The target is nitrogen regulatory protein P-II from Nitrospira.

Target sequence: MKTLIIVARDSMISDLEELLQSNGVKAYTIMSNVMGKGVTGRVFGTFLNPDTNAIIFAVLPPDQADKAVSALQTLHATRKASSCDTPIPLKVFSFPCEEHV

Starting binder: SRELTANNVRIVFDEDVSEEEAEAHMAAMRAVAASLARQIREAEEEEEDEDGEGGEELREFNLELLLEILRAMERVDDVYEEFLRRFFGS

Co-folded model of the target and the binder:
Amino acid sequence: MKTLIIVARDSMISDLEELLQSNGVKAYTIMSNVMGKGVTGRVFGTFLNPDTNAIIFAVLPPDQADKAVSALQTLHATRKASSCDTPIPLKVFSFPCEEHV
Amino acid sequence: SRELTANNVRIVFDEDVSEEEAEAHMAAMRAVAASLARQIREAEEEEEDEDGEGGEELREFNLELLLEILRAMERVDDVYEEFLRRFFGS
């Protein structure tokens, strides 16, 4: 099993959910309205940048996790190519899980 | 699908996900939270021994991101226990 942590803006949640579902992810948890510095280093909660962070957590079999990561990498690359002026506020981390029983 | 929203946490499971799979997800989240807490503690000890401008800015950003992730994951425990009770409880 691998655990994925996806850090993005709240505004990206719908697109990320659709991406996960279309890649066969059947179980995930979304933590919204996460305050603090963002994945891009911006201060959140100001009138200049009212969007906040979201964290998506999913536990997947290794081959399914690899597919999800590949889809997320493609999304990031596509958004970066379509965006001429800003970094894409999307980070993906994976953690191996040890099964002891 | 089964879904529960509370405290800015939304848990979404397809209906064919078993109780055992759901418990494994909760256990995995707890394991990741413990690992992040350990990494943050270790990074704080290393920062006490290091004094570089570029390194300091990078370390501070990474630590704050990890800390925000850990705090967000701490919100999940109570909501996840309620989710298990509601959809799989006795």

All structures and binding effects here are model predictions, and experiments might show something different.

## Step 1: Ile11→Val + Leu65→Tyr + Glu68→Arg + Ala72→Leu

Ile11, on the binder's second strand, rests against target Thr29. On its second helix, Leu65 meets target Phe93, Ala72 meets Met31, and Glu68 only brushes the surface. The variant is far less likely to bind than the starting design, by the model, so the start remains the incumbent.

Arg68 hydrogen-bonds to the backbone of target Met35 and Leu72 reaches Val34, but Val11 loosens from Thr29 and Tyr65 leaves Phe93 for Gly36. The lost packing may outweigh the gains, though no single edit can be blamed.

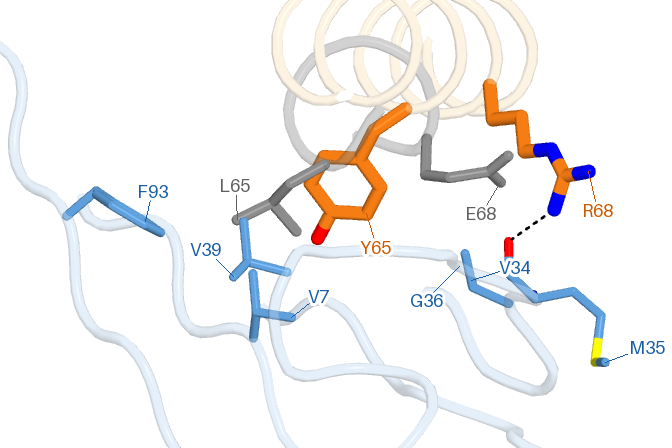
Glu68→Arg and Leu65→Tyr near target Met35, Gly36 and Phe93, with old side chains gray, new ones orange and target residues blue. In every panel, a dashed line is a polar contact in that particular model; the text counts only contacts that most of the models share.

## Step 2: Ala72→Met

Binder Ala72 sets its methyl group against target Met31. With methionine there, the design is expected to be a weaker binder. Met72 adds contact with target Val34, but binder Ile69 loses target Val7, and binder Arg75 loses its hydrogen bond to Ser32. The extra bulk may displace the helix.

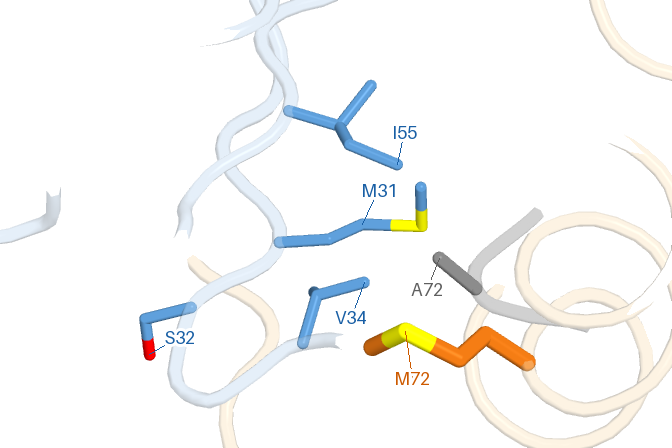
Ala72→Met beside target Met31, Ser32, Val34 and Ile55.

## Step 3: Ile69→Arg

Ile69, on the binder's second helix, sits among target strand residues Ile5, Val7 and Ile55. Arginine makes binding far less likely, by the model. No reliable pose emerges, probably because this hydrophobic patch offers nothing to compensate a buried charge.

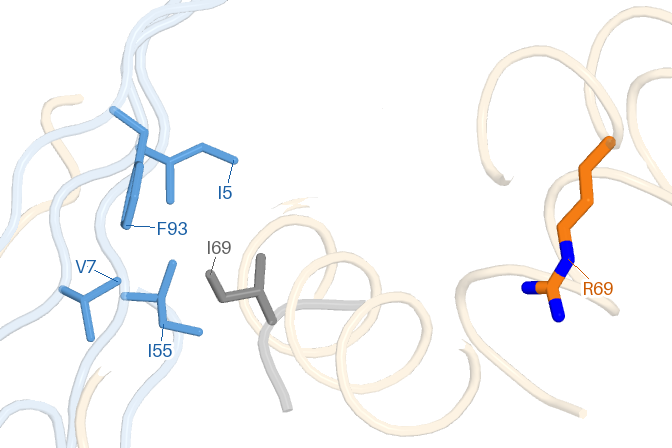
Ile69→Arg laid onto the incumbent's pose, with target Ile5, Val7, Ile55 and Phe93.

## Step 4: Phe13→Leu + Asp14→Asn + Val32→Leu + Leu65→Ala

Binder Phe13 and Asp14 lie against target Ala27 and Lys26. Val32, on the binder's first helix, touches target Thr3, Phe57 and Phe95, while Leu65 covers Phe93. A much weaker binder is expected. Its placement is too uncertain to read contacts from, though shrinking two hydrophobic side chains plausibly contributes.

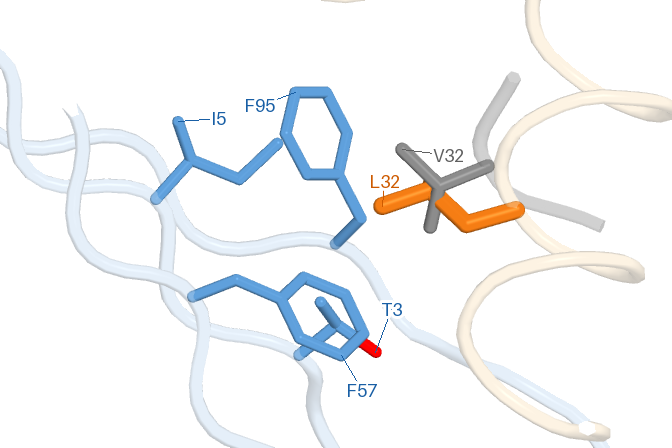
Val32→Leu with target Thr3, Ile5, Phe57 and Phe95.

## Step 5: His25→Val

His25, on the binder's first helix, leans on target Val59. By the model, the valine variant is far less likely to bind. Val25 still touches Val59, while the two contacts lost in step 2 disappear again. The local contacts do not explain so large a drop.

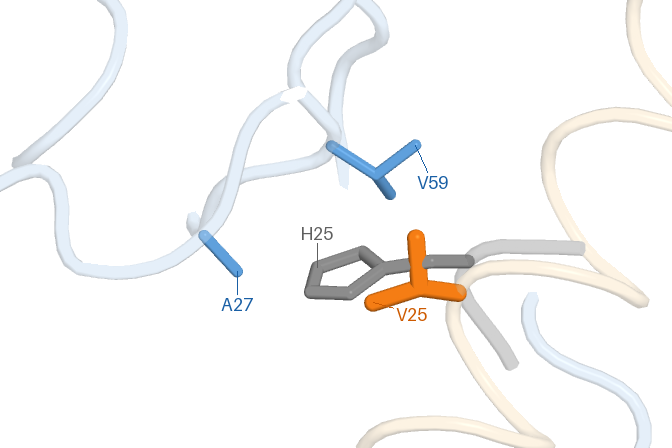
His25→Val near target Ala27 and Val59.

## Step 6: Asn8→Phe + Arg10→His + Asp14→Gln + Phe61→Asn

Binder Asn8, Arg10 and Asp14 pair backbone to backbone with target Ser32, Ile30 and Lys26. Arg10 also forms a salt bridge with target Glu17, and Phe61 touches Val39. Together the edits are expected to give a far weaker binder, which the model cannot place with confidence. Loss of the salt bridge is one possible cause among several.

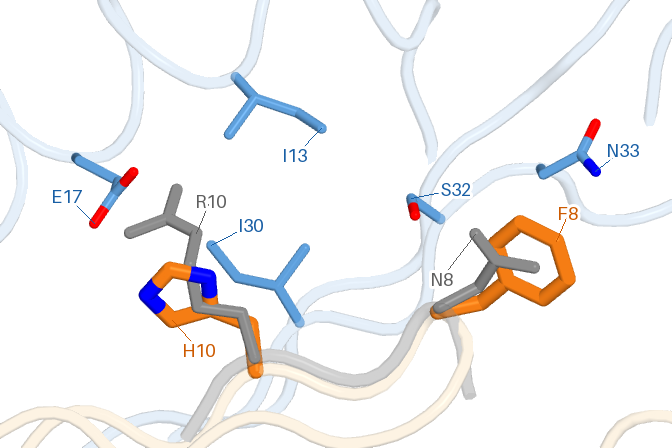
Asn8→Phe and Arg10→His with target Glu17, Ile30, Ser32 and Asn33.

## Step 7: Arg10→Leu + Val12→Trp + Ala28→Leu + Tyr80→Leu

Binder Arg10 bridges to target Glu17, Val12 pairs with Tyr28, Ala28 meets Val59, and Tyr80 grazes Thr29. Binding becomes much less likely, by the model, and no dependable pose results. Removing the charge while enlarging two small interface residues may spoil the fit, but these effects cannot be separated.

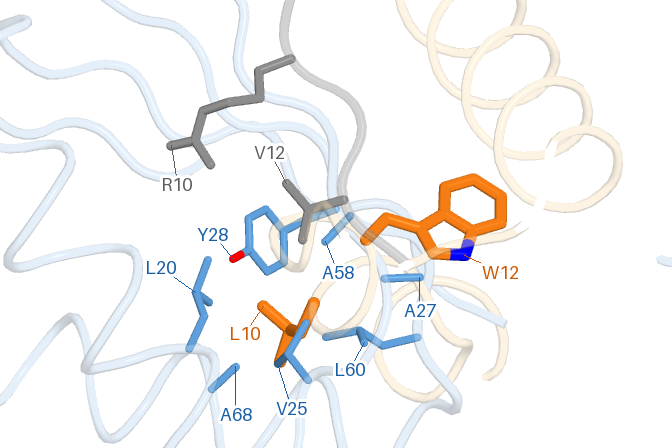
Arg10→Leu and Val12→Trp laid onto the incumbent's pose, near target Leu20, Val25, Ala27 and Tyr28.

## Step 8: Phe61→Tyr

Phe61, on the binder's second helix, touches Val39 in a target loop. The tyrosine variant is expected to be a stronger binder and becomes the incumbent.

Tyr61 lies against target Gly38 and hydrogen-bonds to its backbone, suggesting that the hydroxyl suits the loop's exposed peptide groups. Other contacts shift too and may contribute: binder Ala72 and Val76 gain target Phe57, although binder Ile69 loses Ile55.

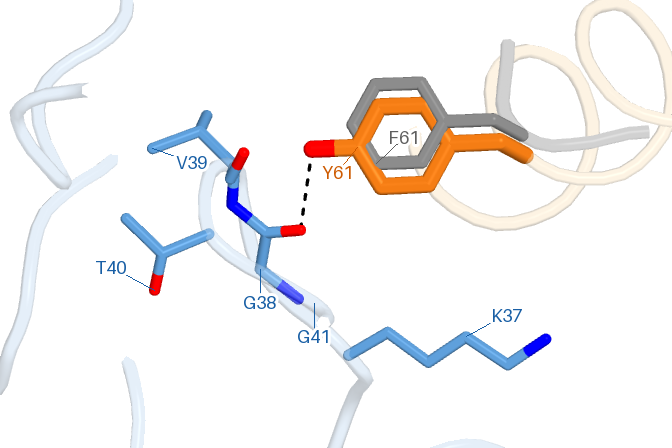
Phe61→Tyr beside target Lys37, Gly38 and Val39.

## Step 9: Tyr61→Arg

This edit replaces the binder ring that now holds target Gly38. The result is about as likely to bind, by the model, and Tyr61 stays. Arg61 finds no lasting partner, but binder Glu64 gains a salt bridge to target Arg42 and Leu65 reaches target Val43, which may compensate.

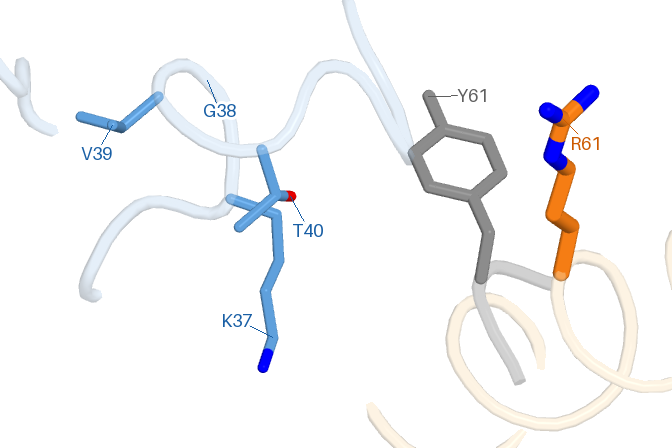
Tyr61→Arg with target Lys37, Gly38, Val39 and Thr40.

## Step 10: Asp16→Trp

Asp16, in a binder loop, forms a salt bridge with target Lys26. Tryptophan is expected to make a much weaker binder. It makes no stable contact, and binder Ala72 loses target Phe57. A charge pair seems to have been given up for nothing in return.

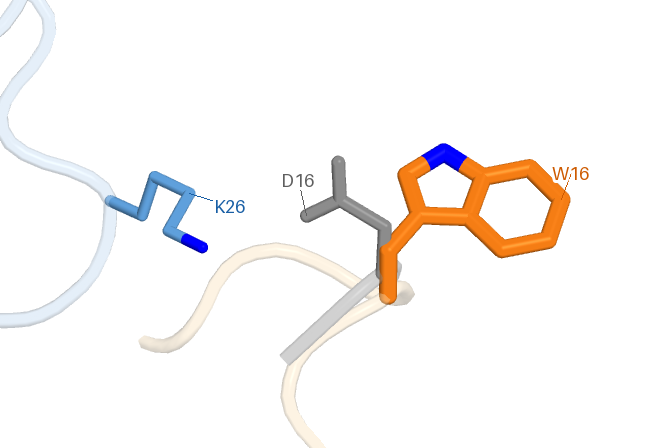
Asp16→Trp near target Lys26.

## Step 11: Arg38→Gln

Arg38, on the binder's first helix, has no persistent contact with the target. The predicted likelihood of binding hardly moves, and the edit is dropped. Gln38 is equally unengaged, which probably explains the indifference.

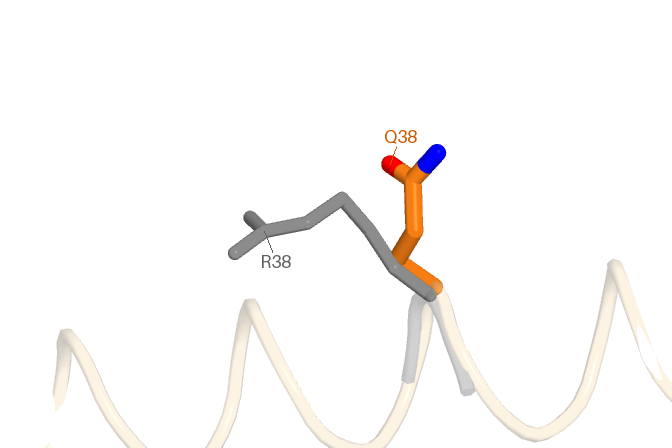
Arg38→Gln, with no target residue close enough to draw.

## Step 12: Val32→Thr + Gly52→Asp + Leu66→Arg + Glu68→Ala

Binder Val32 sits against target Thr3 and Phe95. Gly52 and Leu66 have no steady partners, and Glu68 only skims the target. This combination is more likely to bind, by the model, and all four edits join Tyr61 in the incumbent.

Thr32 keeps valine's packing and adds a hydrogen bond to target Thr3. Asp52 stays unengaged, Arg66 and Ala68 make glancing contacts, and binder Met29 and Ile69 gain target Val59 and Phe93, respectively. A hydroxyl on a valine-shaped side chain is an appealing explanation, but that edit is never tested alone.

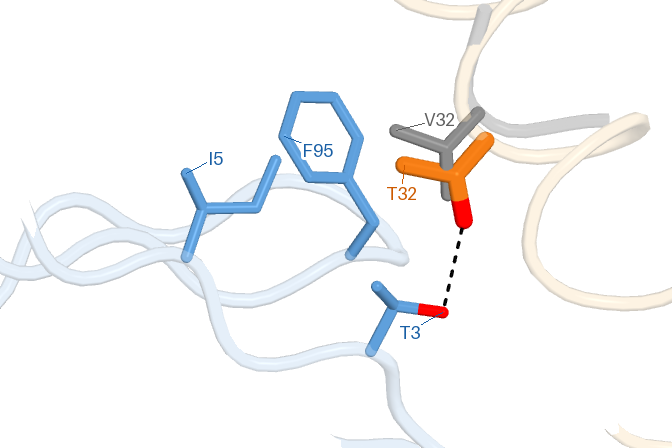
Val32→Thr with target Thr3, Ile5 and Phe95.

## Step 13: Ile69→Val

Binder Ile69 now contacts target Ile5, Val7 and Phe93. Valine is expected to bind about equally well, so isoleucine remains. Val69 keeps Ile5 and trades the others for target Phe57. Taken with step 3, this suggests that hydrophobic character matters more here than exact size.

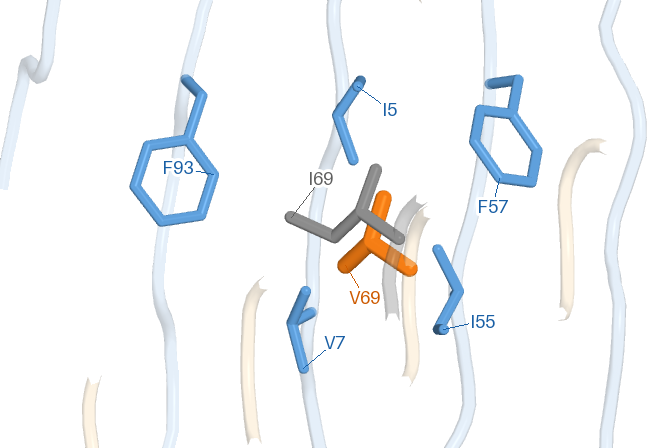
Ile69→Val among target Ile5, Val7, Phe57 and Phe93.

## Step 14: Tyr61→His

In the present incumbent, Tyr61 rests on target Val39, without its earlier hydrogen bond. Histidine leaves binding about as likely, by the model, and is not adopted. His61 merely grazes target Arg42. As with arginine, the result suggests that tyrosine's particular contacts are dispensable.

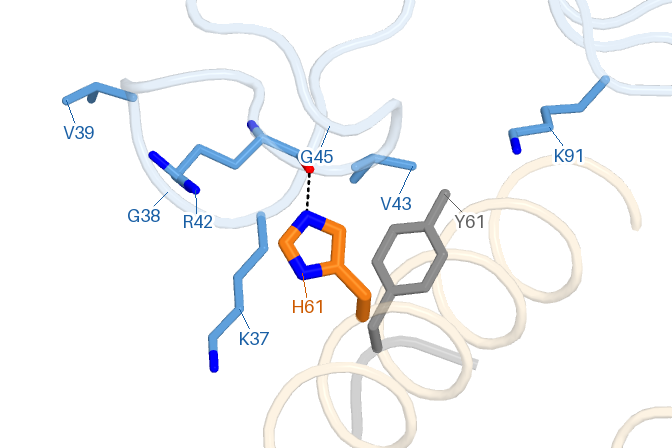
Tyr61→His near target Gly38, Val39 and Arg42.

## Step 15: Asn8→Gln

Binder Asn8 hydrogen-bonds to the backbone of target Ser32 through both its backbone and its side chain. A weaker binder is expected with glutamine. Gln8 keeps the backbone pairing and touches target Asn33, but the side-chain bond disappears, and binder Met29 leaves Val59. One extra methylene probably carries the amide out of position.

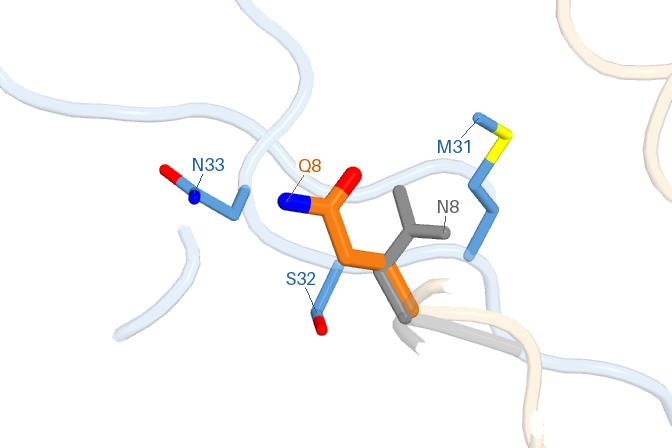
Asn8→Gln beside target Met31, Ser32 and Asn33.

## Step 16: Asn8→Gln + Phe13→Val + Thr32→Leu + Ala72→Val

Binder Asn8 and Thr32 hydrogen-bond to target Ser32 and Thr3, while Phe13 covers target Ala27 and Ala72 meets Met31 and Phe57. By the model, this variant is less likely to bind. Val13 keeps Ala27, and Leu32 and Val72 add target Ile5 and Ile55, but the side-chain hydrogen bonds of Asn8 and Thr32 are gone. Added packing apparently brings no rescue, and Asn8→Gln is already unfavorable alone.

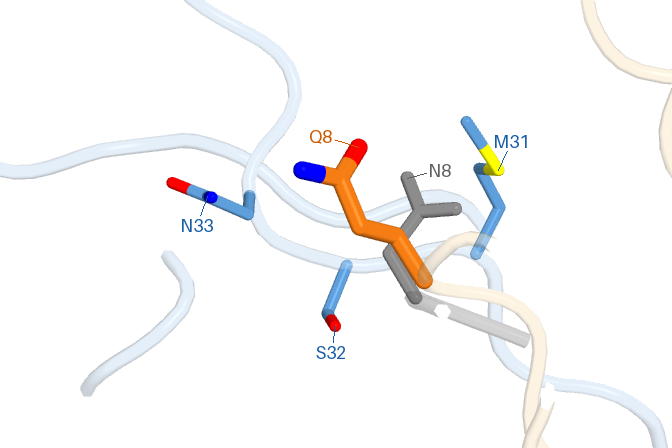
The Asn8→Gln edit of this combination, with target Met31, Ser32 and Asn33.

## Step 17: Val12→Ile

Binder Val12 pairs with the backbone of target Tyr28 and nestles against that residue. The variant is expected to be neither stronger nor weaker to any clear degree, and the incumbent stands. Ile12 makes the same contacts, presumably because both β-branched side chains suit a strand.

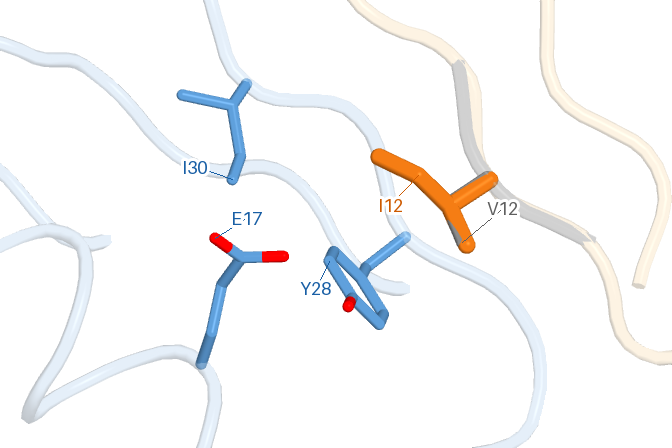
Val12→Ile near target Glu17, Tyr28 and Ile30.

## The resulting design

The best design is that of step 12, carrying Val32→Thr + Gly52→Asp + Phe61→Tyr + Leu66→Arg + Glu68→Ala. It is expected to be a stronger binder than the start, and its interface is predicted with confidence.

Final binder: SRELTANNVRIVFDEDVSEEEAEAHMAAMRATAASLARQIREAEEEEEDEDDEGGEELREYNLELRLAILRAMERVDDVYEEFLRRFFGS

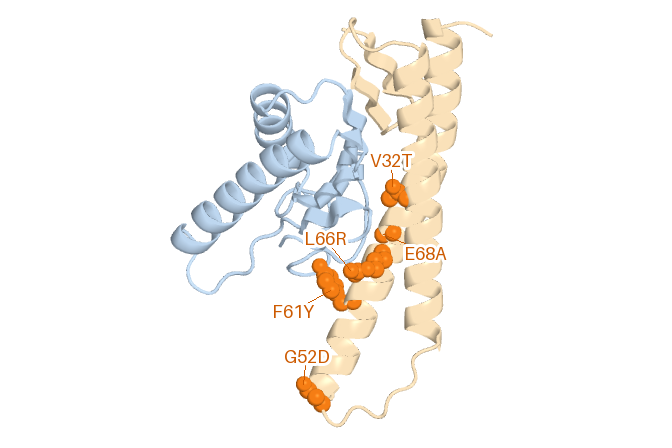
The final complex, with the target pale blue, the binder pale orange and side chains that differ from the start as orange spheres.

The predictions favor a binder whose residues 8 to 14 pair backbone to backbone along target Lys26 to Ser32. Asparagine is preferred to glutamine at binder position 8, Arg10 meets target Glu17, and either valine or isoleucine serves at 12. Nearby, Asp16 is much preferred to tryptophan, although its salt bridge is not among the final contacts.

Two binder helices cover the target's largely hydrophobic sheet. Here the favored pattern is histidine over valine at 25, an aliphatic residue at 69 and alanine at 72. Leu65 and Thr32 also fit, on evidence from combined edits only. At 61, tyrosine improves on phenylalanine, but arginine and histidine do about as well as tyrosine.

The predictions argue against burying a charge at 69, adding bulk at 72, and giving up well-placed polar contacts merely for more packing.